# Binder mutations at an arginine-rich site of an Anaerolineae cupin

A tyrosine at the end of a β-strand marked the site on the target, a cupin type-2 domain-containing protein from Anaerolineae. A short helix lay just beyond it, and arginines studded the surrounding surface. All structures, and all gains, losses and neutral effects described here, were computed rather than measured.

Target sequence: MLLIDHASQAVDWRGRDKNVAQRTLVSAQTGATNLTIWELHSPVDTGAPMHVHPHEETITVLQGHIVARIGEERVEAHTGQTIYMPVDVPHGFRVVGDAPAHLLVVFPVGDVTYEYMRSRYNPADVNERLA

Starting 94-residue minibinder: MWKEITLEEFKEKFKEISKEYGFPDALFDLMMSDIEEEYGKILSAIAKYNEEKDNIILLLRVKTDDDFIDDLLIKFEEGEWIVEFQDEDSIKNQ

This is the structural model for those sequences.
Amino acid sequence: MLLIDHASQAVDWRGRDKNVAQRTLVSAQTGATNLTIWELHSPVDTGAPMHVHPHEETITVLQGHIVARIGEERVEAHTGQTIYMPVDVPHGFRVVGDAPAHLLVVFPVGDVTYEYMRSRYNPADVNERLA
Amino acid sequence: MWKEITLEEFKEKFKEISKEYGFPDALFDLMMSDIEEEYGKILSAIAKYNEEKDNIILLLRVKTDDDFIDDLLIKFEEGEWIVEFQDEDSIKNQ
């Protein structure tokens, strides 16, 4: 489909309370090879936990106010601003203020993959550390 | 499948599993200290047990120094304890 009507896309309800509306506008599922575009309508205090992926990402604020963590930087963005997240840099964000955010998220791949940040504890390392 | 248990029940099972796999008694306290140092203050914890797997998980909510609220999952897999950031959707499915 060459023209995507946002309202015709299925809503994937996300978040702890299933209150984040995510629409996939473009992805491998819609026939794209090198693009994913999500539209989000996100309530205050929702967002994405810290994660990393081997893809660049942008988040454009169409309406609202978000705070992002990008590596060790804290970045705020308002309506009309775009946050750029480089490849392999841990990042996350949260909607702040007093109104929901309307966001456009872009990845330069048709199938987005990511890893949540994690730590591993094995017996040998832990015993050595506590020795 | 996963059912909620008390934190006390979680700690008992955590110690049992950890001892079986050669971890020191101080592991739980070490992990909690690492989490607070690395991620932030622990606001809440929900412990769950799976009878079929005979295994446990702990779901933590933390508040970072810069006021982010993050959810963490503690799980045991293949002889290791893992602490990982959790997708908000995954918390309801655990």

The binder's fourth strand paired with the target's backbone at M117, S119 and Y121, while its second helix lay against target Y121, V126, R129 and L130. Each step introduced mutations into the template, the best binder up to that point.

## 1. F85M and D89E

Binder F85, in the fourth strand, rested against target P49, M50, Y116 and M117, and loop residue D89 paired with target R14 and K18. The variant was annotated as affinity-preserving in the prediction, and the template was kept. M85 lost P49 but held its other contacts, and E89 retained the K18 salt bridge. Methionine appeared to be an adequate hydrophobic substitute.

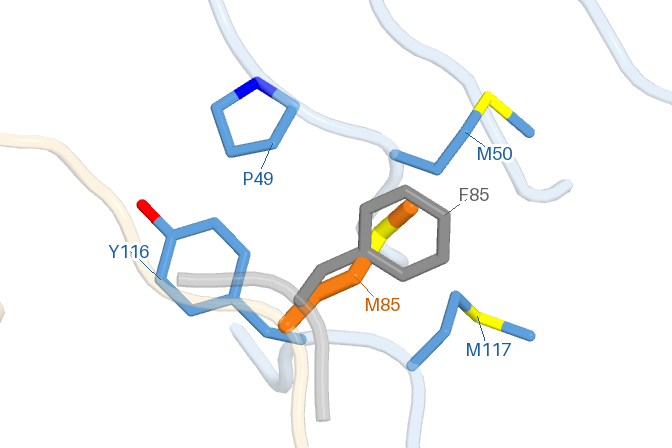
F85M beside target P49, M50, Y116 and M117, with the old side chain gray, the new one orange and target residues blue. Throughout, dashed lines are the polar contacts of just the one model drawn; a bond that most other predictions lack is treated as absent in the text.

## 2. L30E, T64S and Q86T

Binder L30, in the second helix, lay against target R129 and L130. T64 hydrogen-bonded to target R69, and Q86 grazed target P49. With these mutations adopted, the target was predicted to be held more tightly, and the variant became the template. E30 kept the packing and added a salt bridge to R129, while S64 and T86 made only slight contact. The added charge suited the site, but no single mutation could be credited.

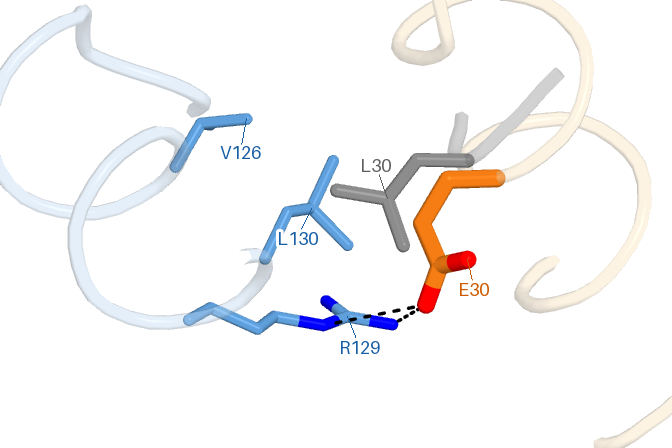
L30E beside target V126, R129 and L130.

## 3. N55S

The binder was changed by N55S, at a second-strand position without stable target contact. No net effect on predicted binding followed, and the template stood. Serine was equally uninvolved, which probably explained the tolerance.

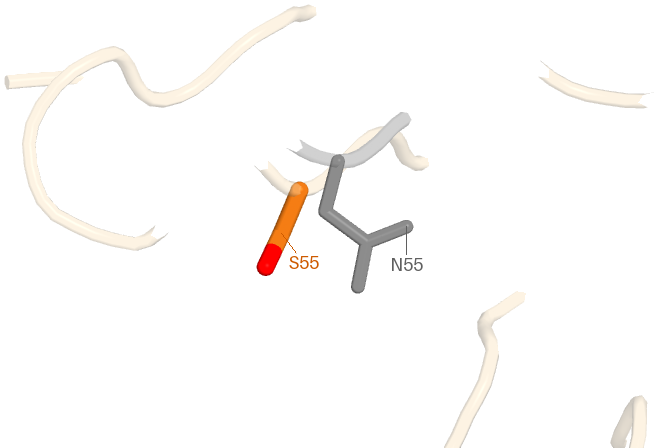
N55S, with no target residue near enough to draw.

## 4. I91W

Binder I91 sat in the C-terminal loop and had no lasting contact with the target. The I91W variant was modelled as engaging the target about as strongly as the template did, and was not retained. The larger side chain found no partner, and a new salt bridge between binder D66 and target R74 brought no evident benefit.

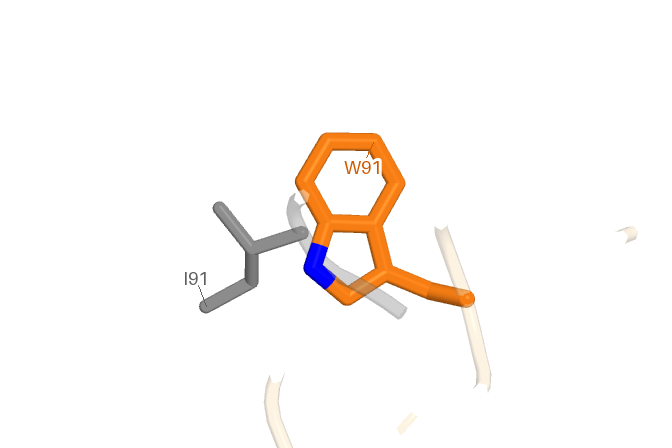
I91W, with the old binder overlaid on the new pose and no target residue within drawing range.

## 5. E51P and F76L

Neither binder E51, in a loop, nor F76, in the third strand, consistently touched the target. Relative to the template, the pair made the predicted interaction stronger, and both were carried forward. The new residues also stayed off the interface, but neighbouring binder E77 gained a salt bridge to target R118. The effect may have been indirect, through loop stiffening or altered strand packing.

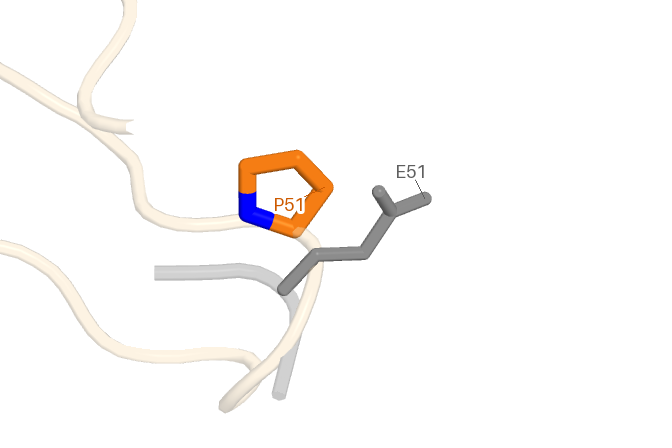
E51P, with no target residue close enough to show.

## 6. R61E, D66S and F85Y

Binder R61 lay near the similarly charged target R16. D66 paired with target R69 and touched R74, while F85 rested on target M50 and M117. Per the model, the combination probably impaired recognition, and it was discarded. Y85 preserved the contacts of phenylalanine, but E61 found no stable partner and S66 only brushed R74. Loss of the R69 salt bridge was a plausible cause, though it was not isolated.

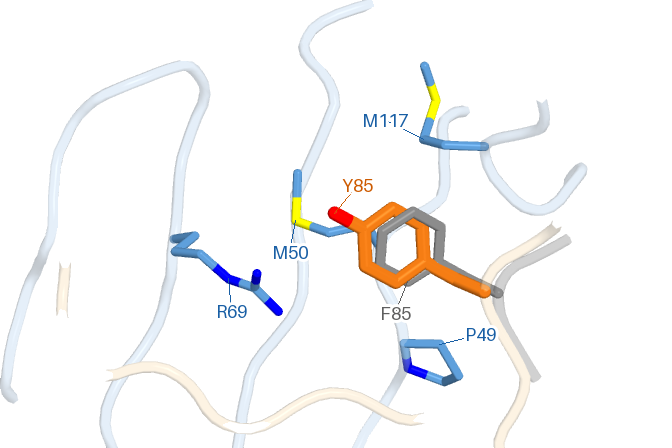
F85Y beside target P49, M50, R69 and M117.

## 7. K75F

Binder K75, in the third strand, placed a positive charge near target R118. Variant K75F was annotated as affinity-enhancing in the prediction and became the template. F75 made little contact with R118, but binder E77 gained a salt bridge to target R120, and binder E84 now lay against target Y116. The benefit probably came more from relieving repulsion than from the ring's own contacts.

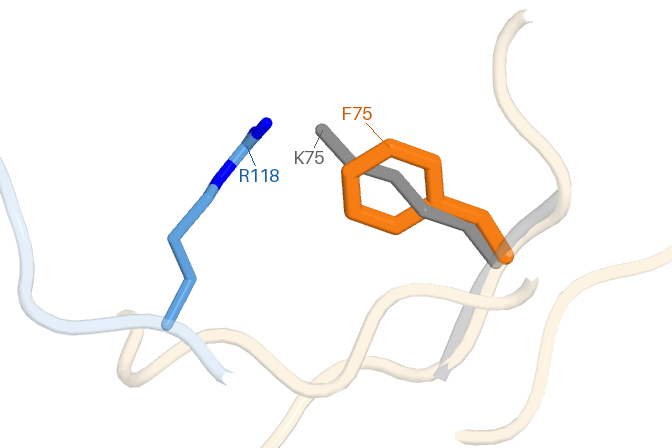
K75F beside target R118.

## 8. D34Y

Binder D34, in the second helix, hydrogen-bonded to target Y121 and formed a salt bridge with target R129. With D34Y, the target was expected to be held more weakly, so aspartate stayed. Y34 merely grazed Y121, and binder E30 also lost its hold on R129. A bulky neutral ring apparently could not replace a small carboxylate that served both target side chains.

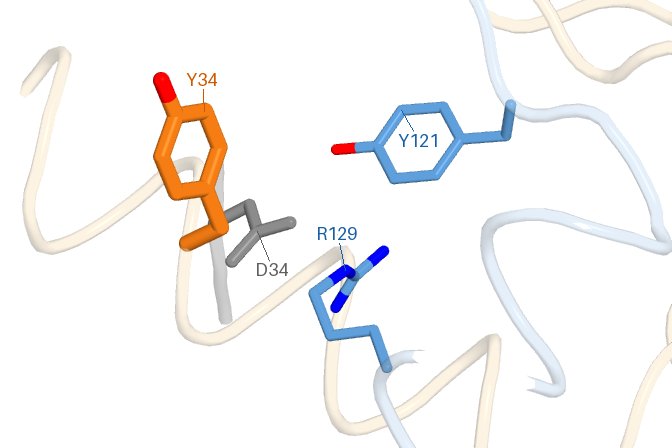
D34Y beside target Y121 and R129.

## 9. W81R and I82Q

The binder was changed in its fourth strand, where W81 made a backbone hydrogen bond with target Y121 and I82 lay against target R118 and R120. Severe impairment of predicted binding followed, and the template was kept. R81 preserved the backbone bond, but Q82 made only glancing contacts, and binder F23 lost target Y121, N122 and V126. Both mutations removed hydrophobic side chains, which may have loosened the strand and the nearby loop.

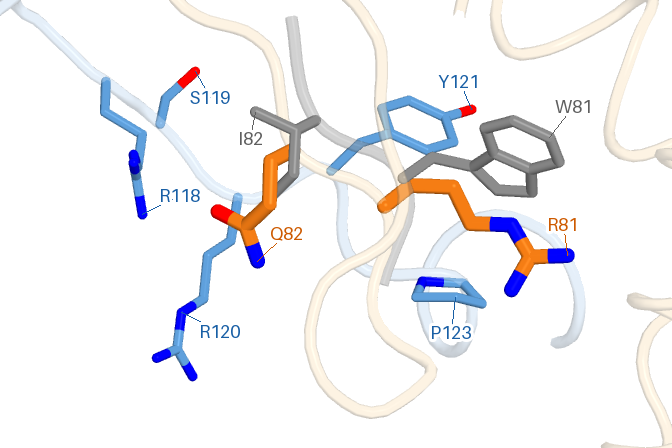
W81R and I82Q beside target R118, S119, R120, Y121 and P123.

## 10. L27Y, E30D and I82R

Binder L27 rested on target Y121 and V126, E30 on target R129 and L130, and I82 on target R118 and R120. The variant was predicted to engage the target far less strongly than the template did, and was dropped. Its position on the target could not be modelled reliably, so contacts offered no explanation. Crowding by Y27 and repulsion between R82 and the target's arginines were both possible.

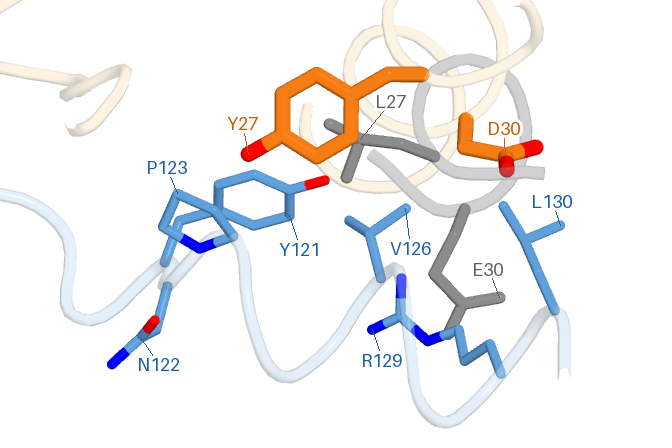
L27Y and E30D with target Y121, N122, P123, V126, R129 and L130.

## 11. I69F, E84M and D87Q

Binder I69 touched target R94, and E84 lay against target Y116 and paired with R118. Loop residue D87 contacted target G15, R16, P49 and Y116. Relative to the template, these mutations made the computed interaction weaker, and none was kept. F69 made a backbone hydrogen bond to R94 and Q87 retained most contacts, but M84 could not form the salt bridge. Removing negative charge from beside this basic surface was a likely cost.

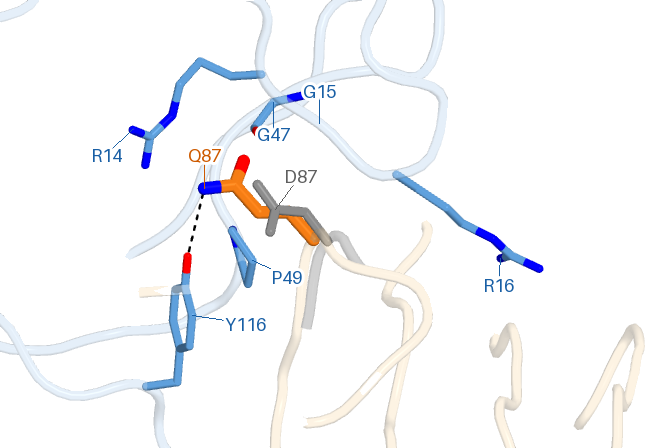
D87Q beside target R14, G15, R16, G47, P49 and Y116.

## 12. D71N and E77D

In the binder's third strand, D71 paired with target R16, and E77 with target R118 and R120. Per the model, the mutations probably impaired recognition severely, and the template stood. N71 had no stable contact, and D77 hardly reached R120. Though chemically conservative, one mutation removed a charge and the other shortened a side chain, apparently enough to break these salt bridges.

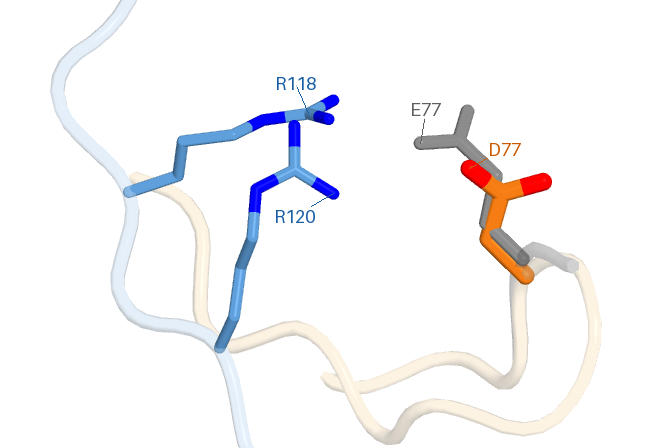
E77D beside target R118 and R120.

## 13. I82Y, T86W and D87I

Binder I82 lay against target R118 and R120, T86 brushed target P49, and D87 hydrogen-bonded to target R16 and Y116. The variant was annotated as strongly affinity-lowering in the prediction and was set aside. The binder shifted on the target. Y82 kept its packing, W86 spread over target G47, A48, P49 and R94, and I87 moved toward target M50, V67 and F93. This new packing seemingly did not offset the loss of D87's hydrogen bonds and of the salt bridge from binder D66 to target R69.

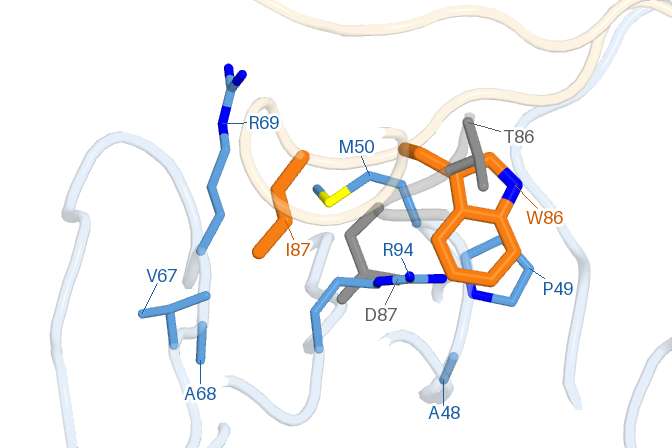
D87I and T86W near target P49, M50, V67 and R94, with the old binder overlaid on the new pose.

## 14. F68S and E84K

Binder F68, in the third strand, covered target V67, A68, R69 and F93, while E84 paired with target R118. With both mutations, the target was expected to be held more weakly, so neither was adopted. S68 made only slight contact with target R69 and R94, and K84 put a positive charge beside R118. Lost hydrophobic cover and repulsion could each have contributed.

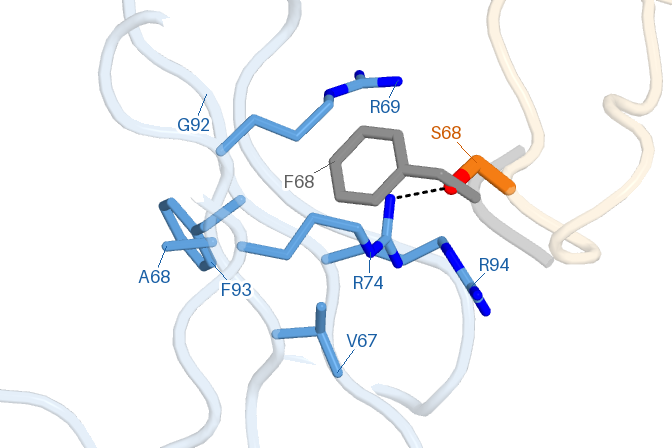
F68S beside target V67, A68, R69, F93 and R94.

## 15. E30L

The binder was returned to leucine at position 30, where glutamate had packed against target R129 and L130 and paired with R129. Essentially no net effect on predicted binding followed, and E30 remained. L30 kept the packing without the salt bridge. That bridge thus seemed dispensable here and was a doubtful explanation for the gain in step 2.

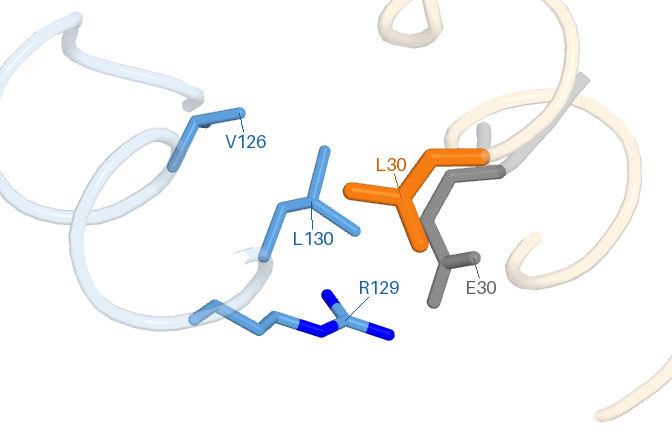
E30L beside target V126, R129 and L130.

## 16. L27M, F68W and E77Q

Binder L27 touched target Y121 and V126, F68 covered the patch around target V67 and F93, and E77 paired with target R118 and R120. The variant was modelled as engaging the target less strongly than the template did, and was discarded. M27 and W68 preserved the packing, with W68 also reaching target R94, but Q77 made only a hydrogen bond to R118. The missing charge was the likeliest cause, in keeping with step 12.

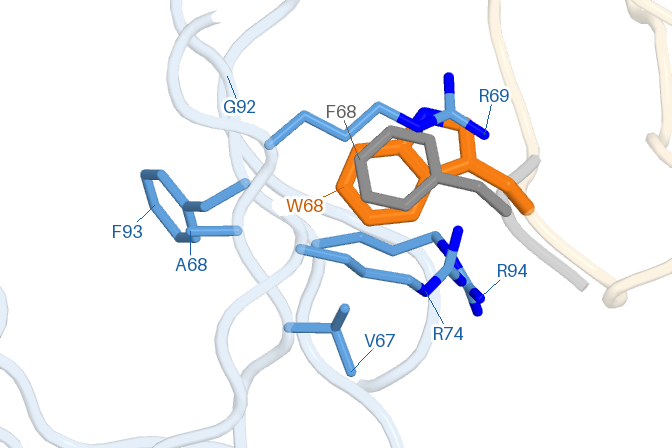
F68W beside target V67, A68, R69, F93 and R94.

## 17. E30Y, M31W and L59W

Binder E30 contacted target R129 and L130, M31 rested on target Y121, and second-strand L59 grazed target R16. Relative to the template, these mutations made the predicted interaction weaker, and they were not retained. W31 still touched Y121 and W59 lay against R16, but Y30 lost R129, and binder L27 lost Y121. The larger rings may have crowded the helix's fit.

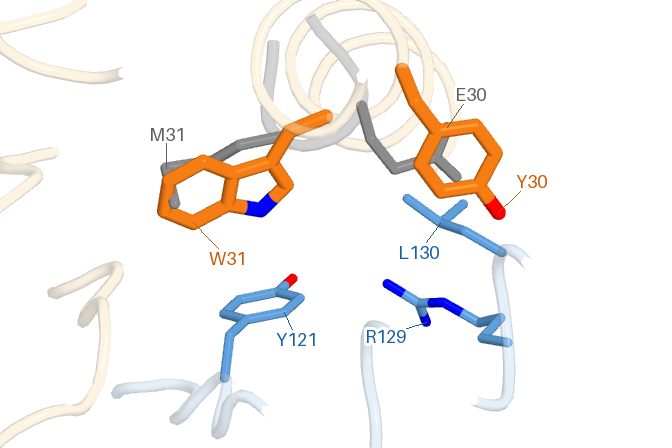
E30Y and M31W beside target Y121, R129 and L130.

## 18. I82A and E84Y

Binder I82 lay against target R118 and R120, and E84 touched target Y116 and paired with R118. Per the model, the pair probably caused a large loss of recognition, and the template was kept. A82 made only marginal contacts, and Y84 touched R118 without a salt bridge. Isoleucine probably suited the aliphatic stems of the arginines, while glutamate complemented the charge of R118.

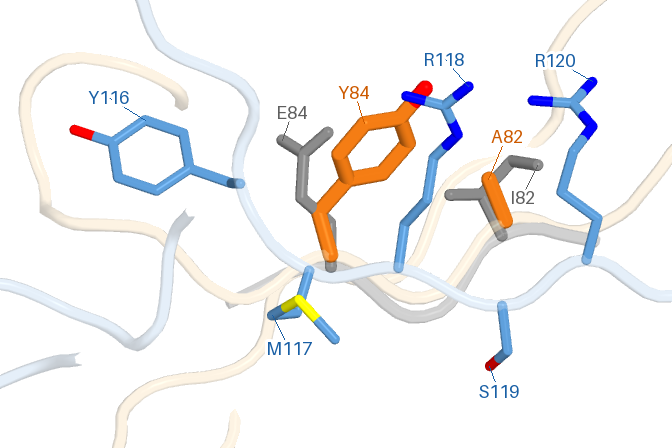
E84Y and I82A beside target Y116, M117, R118, S119 and R120.

## The final design

The best design was the template from step 7, carrying L30E, E51P, T64S, K75F, F76L and Q86T. Its interface was modelled with confidence, and its predicted binding was far better than that of the starting binder.

Final sequence: MWKEITLEEFKEKFKEISKEYGFPDALFDEMMSDIEEEYGKILSAIAKYNPEKDNIILLLRVKSDDDFIDDLLIFLEEGEWIVEFTDEDSIKNQ

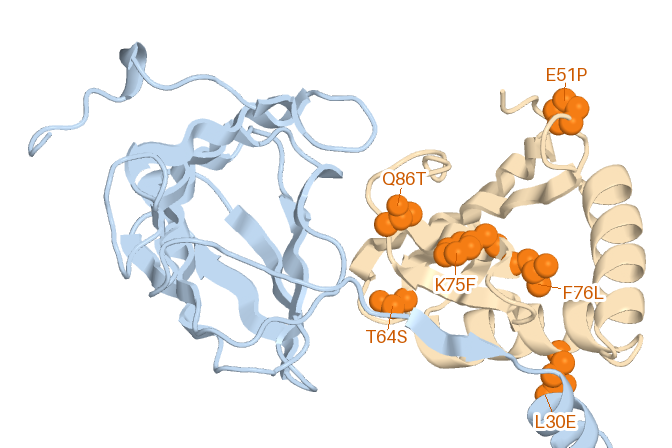
The final complex, with the target pale blue, the binder pale orange and side chains that differ from the start as orange spheres.

## What the predictions favored

The predictions favored a binder strand paired with target M117, S119 and Y121 through positions 85, 83 and 81, with isoleucine at 82 against target R118 and R120. Every variant that replaced I82 fared far worse, although each carried other mutations. Binder F23, L27 and M31 supplied hydrophobic cover around target Y121 and V126, and F68 covered target V67 and F93. Phenylalanine or methionine served at binder position 85, and glutamate or leucine at 30.

Acidic side chains were preferred opposite the target's arginines: binder D34 for R129 and the adjacent Y121, D66 for R69, D71 for R16, E77 for R118 and R120, and E84 for R118. Of these, only D34 was tested alone. The predictions argued against positive charge near target R118, against neutralizing these acids or shortening E77, and against added aromatic bulk on the binder's second helix.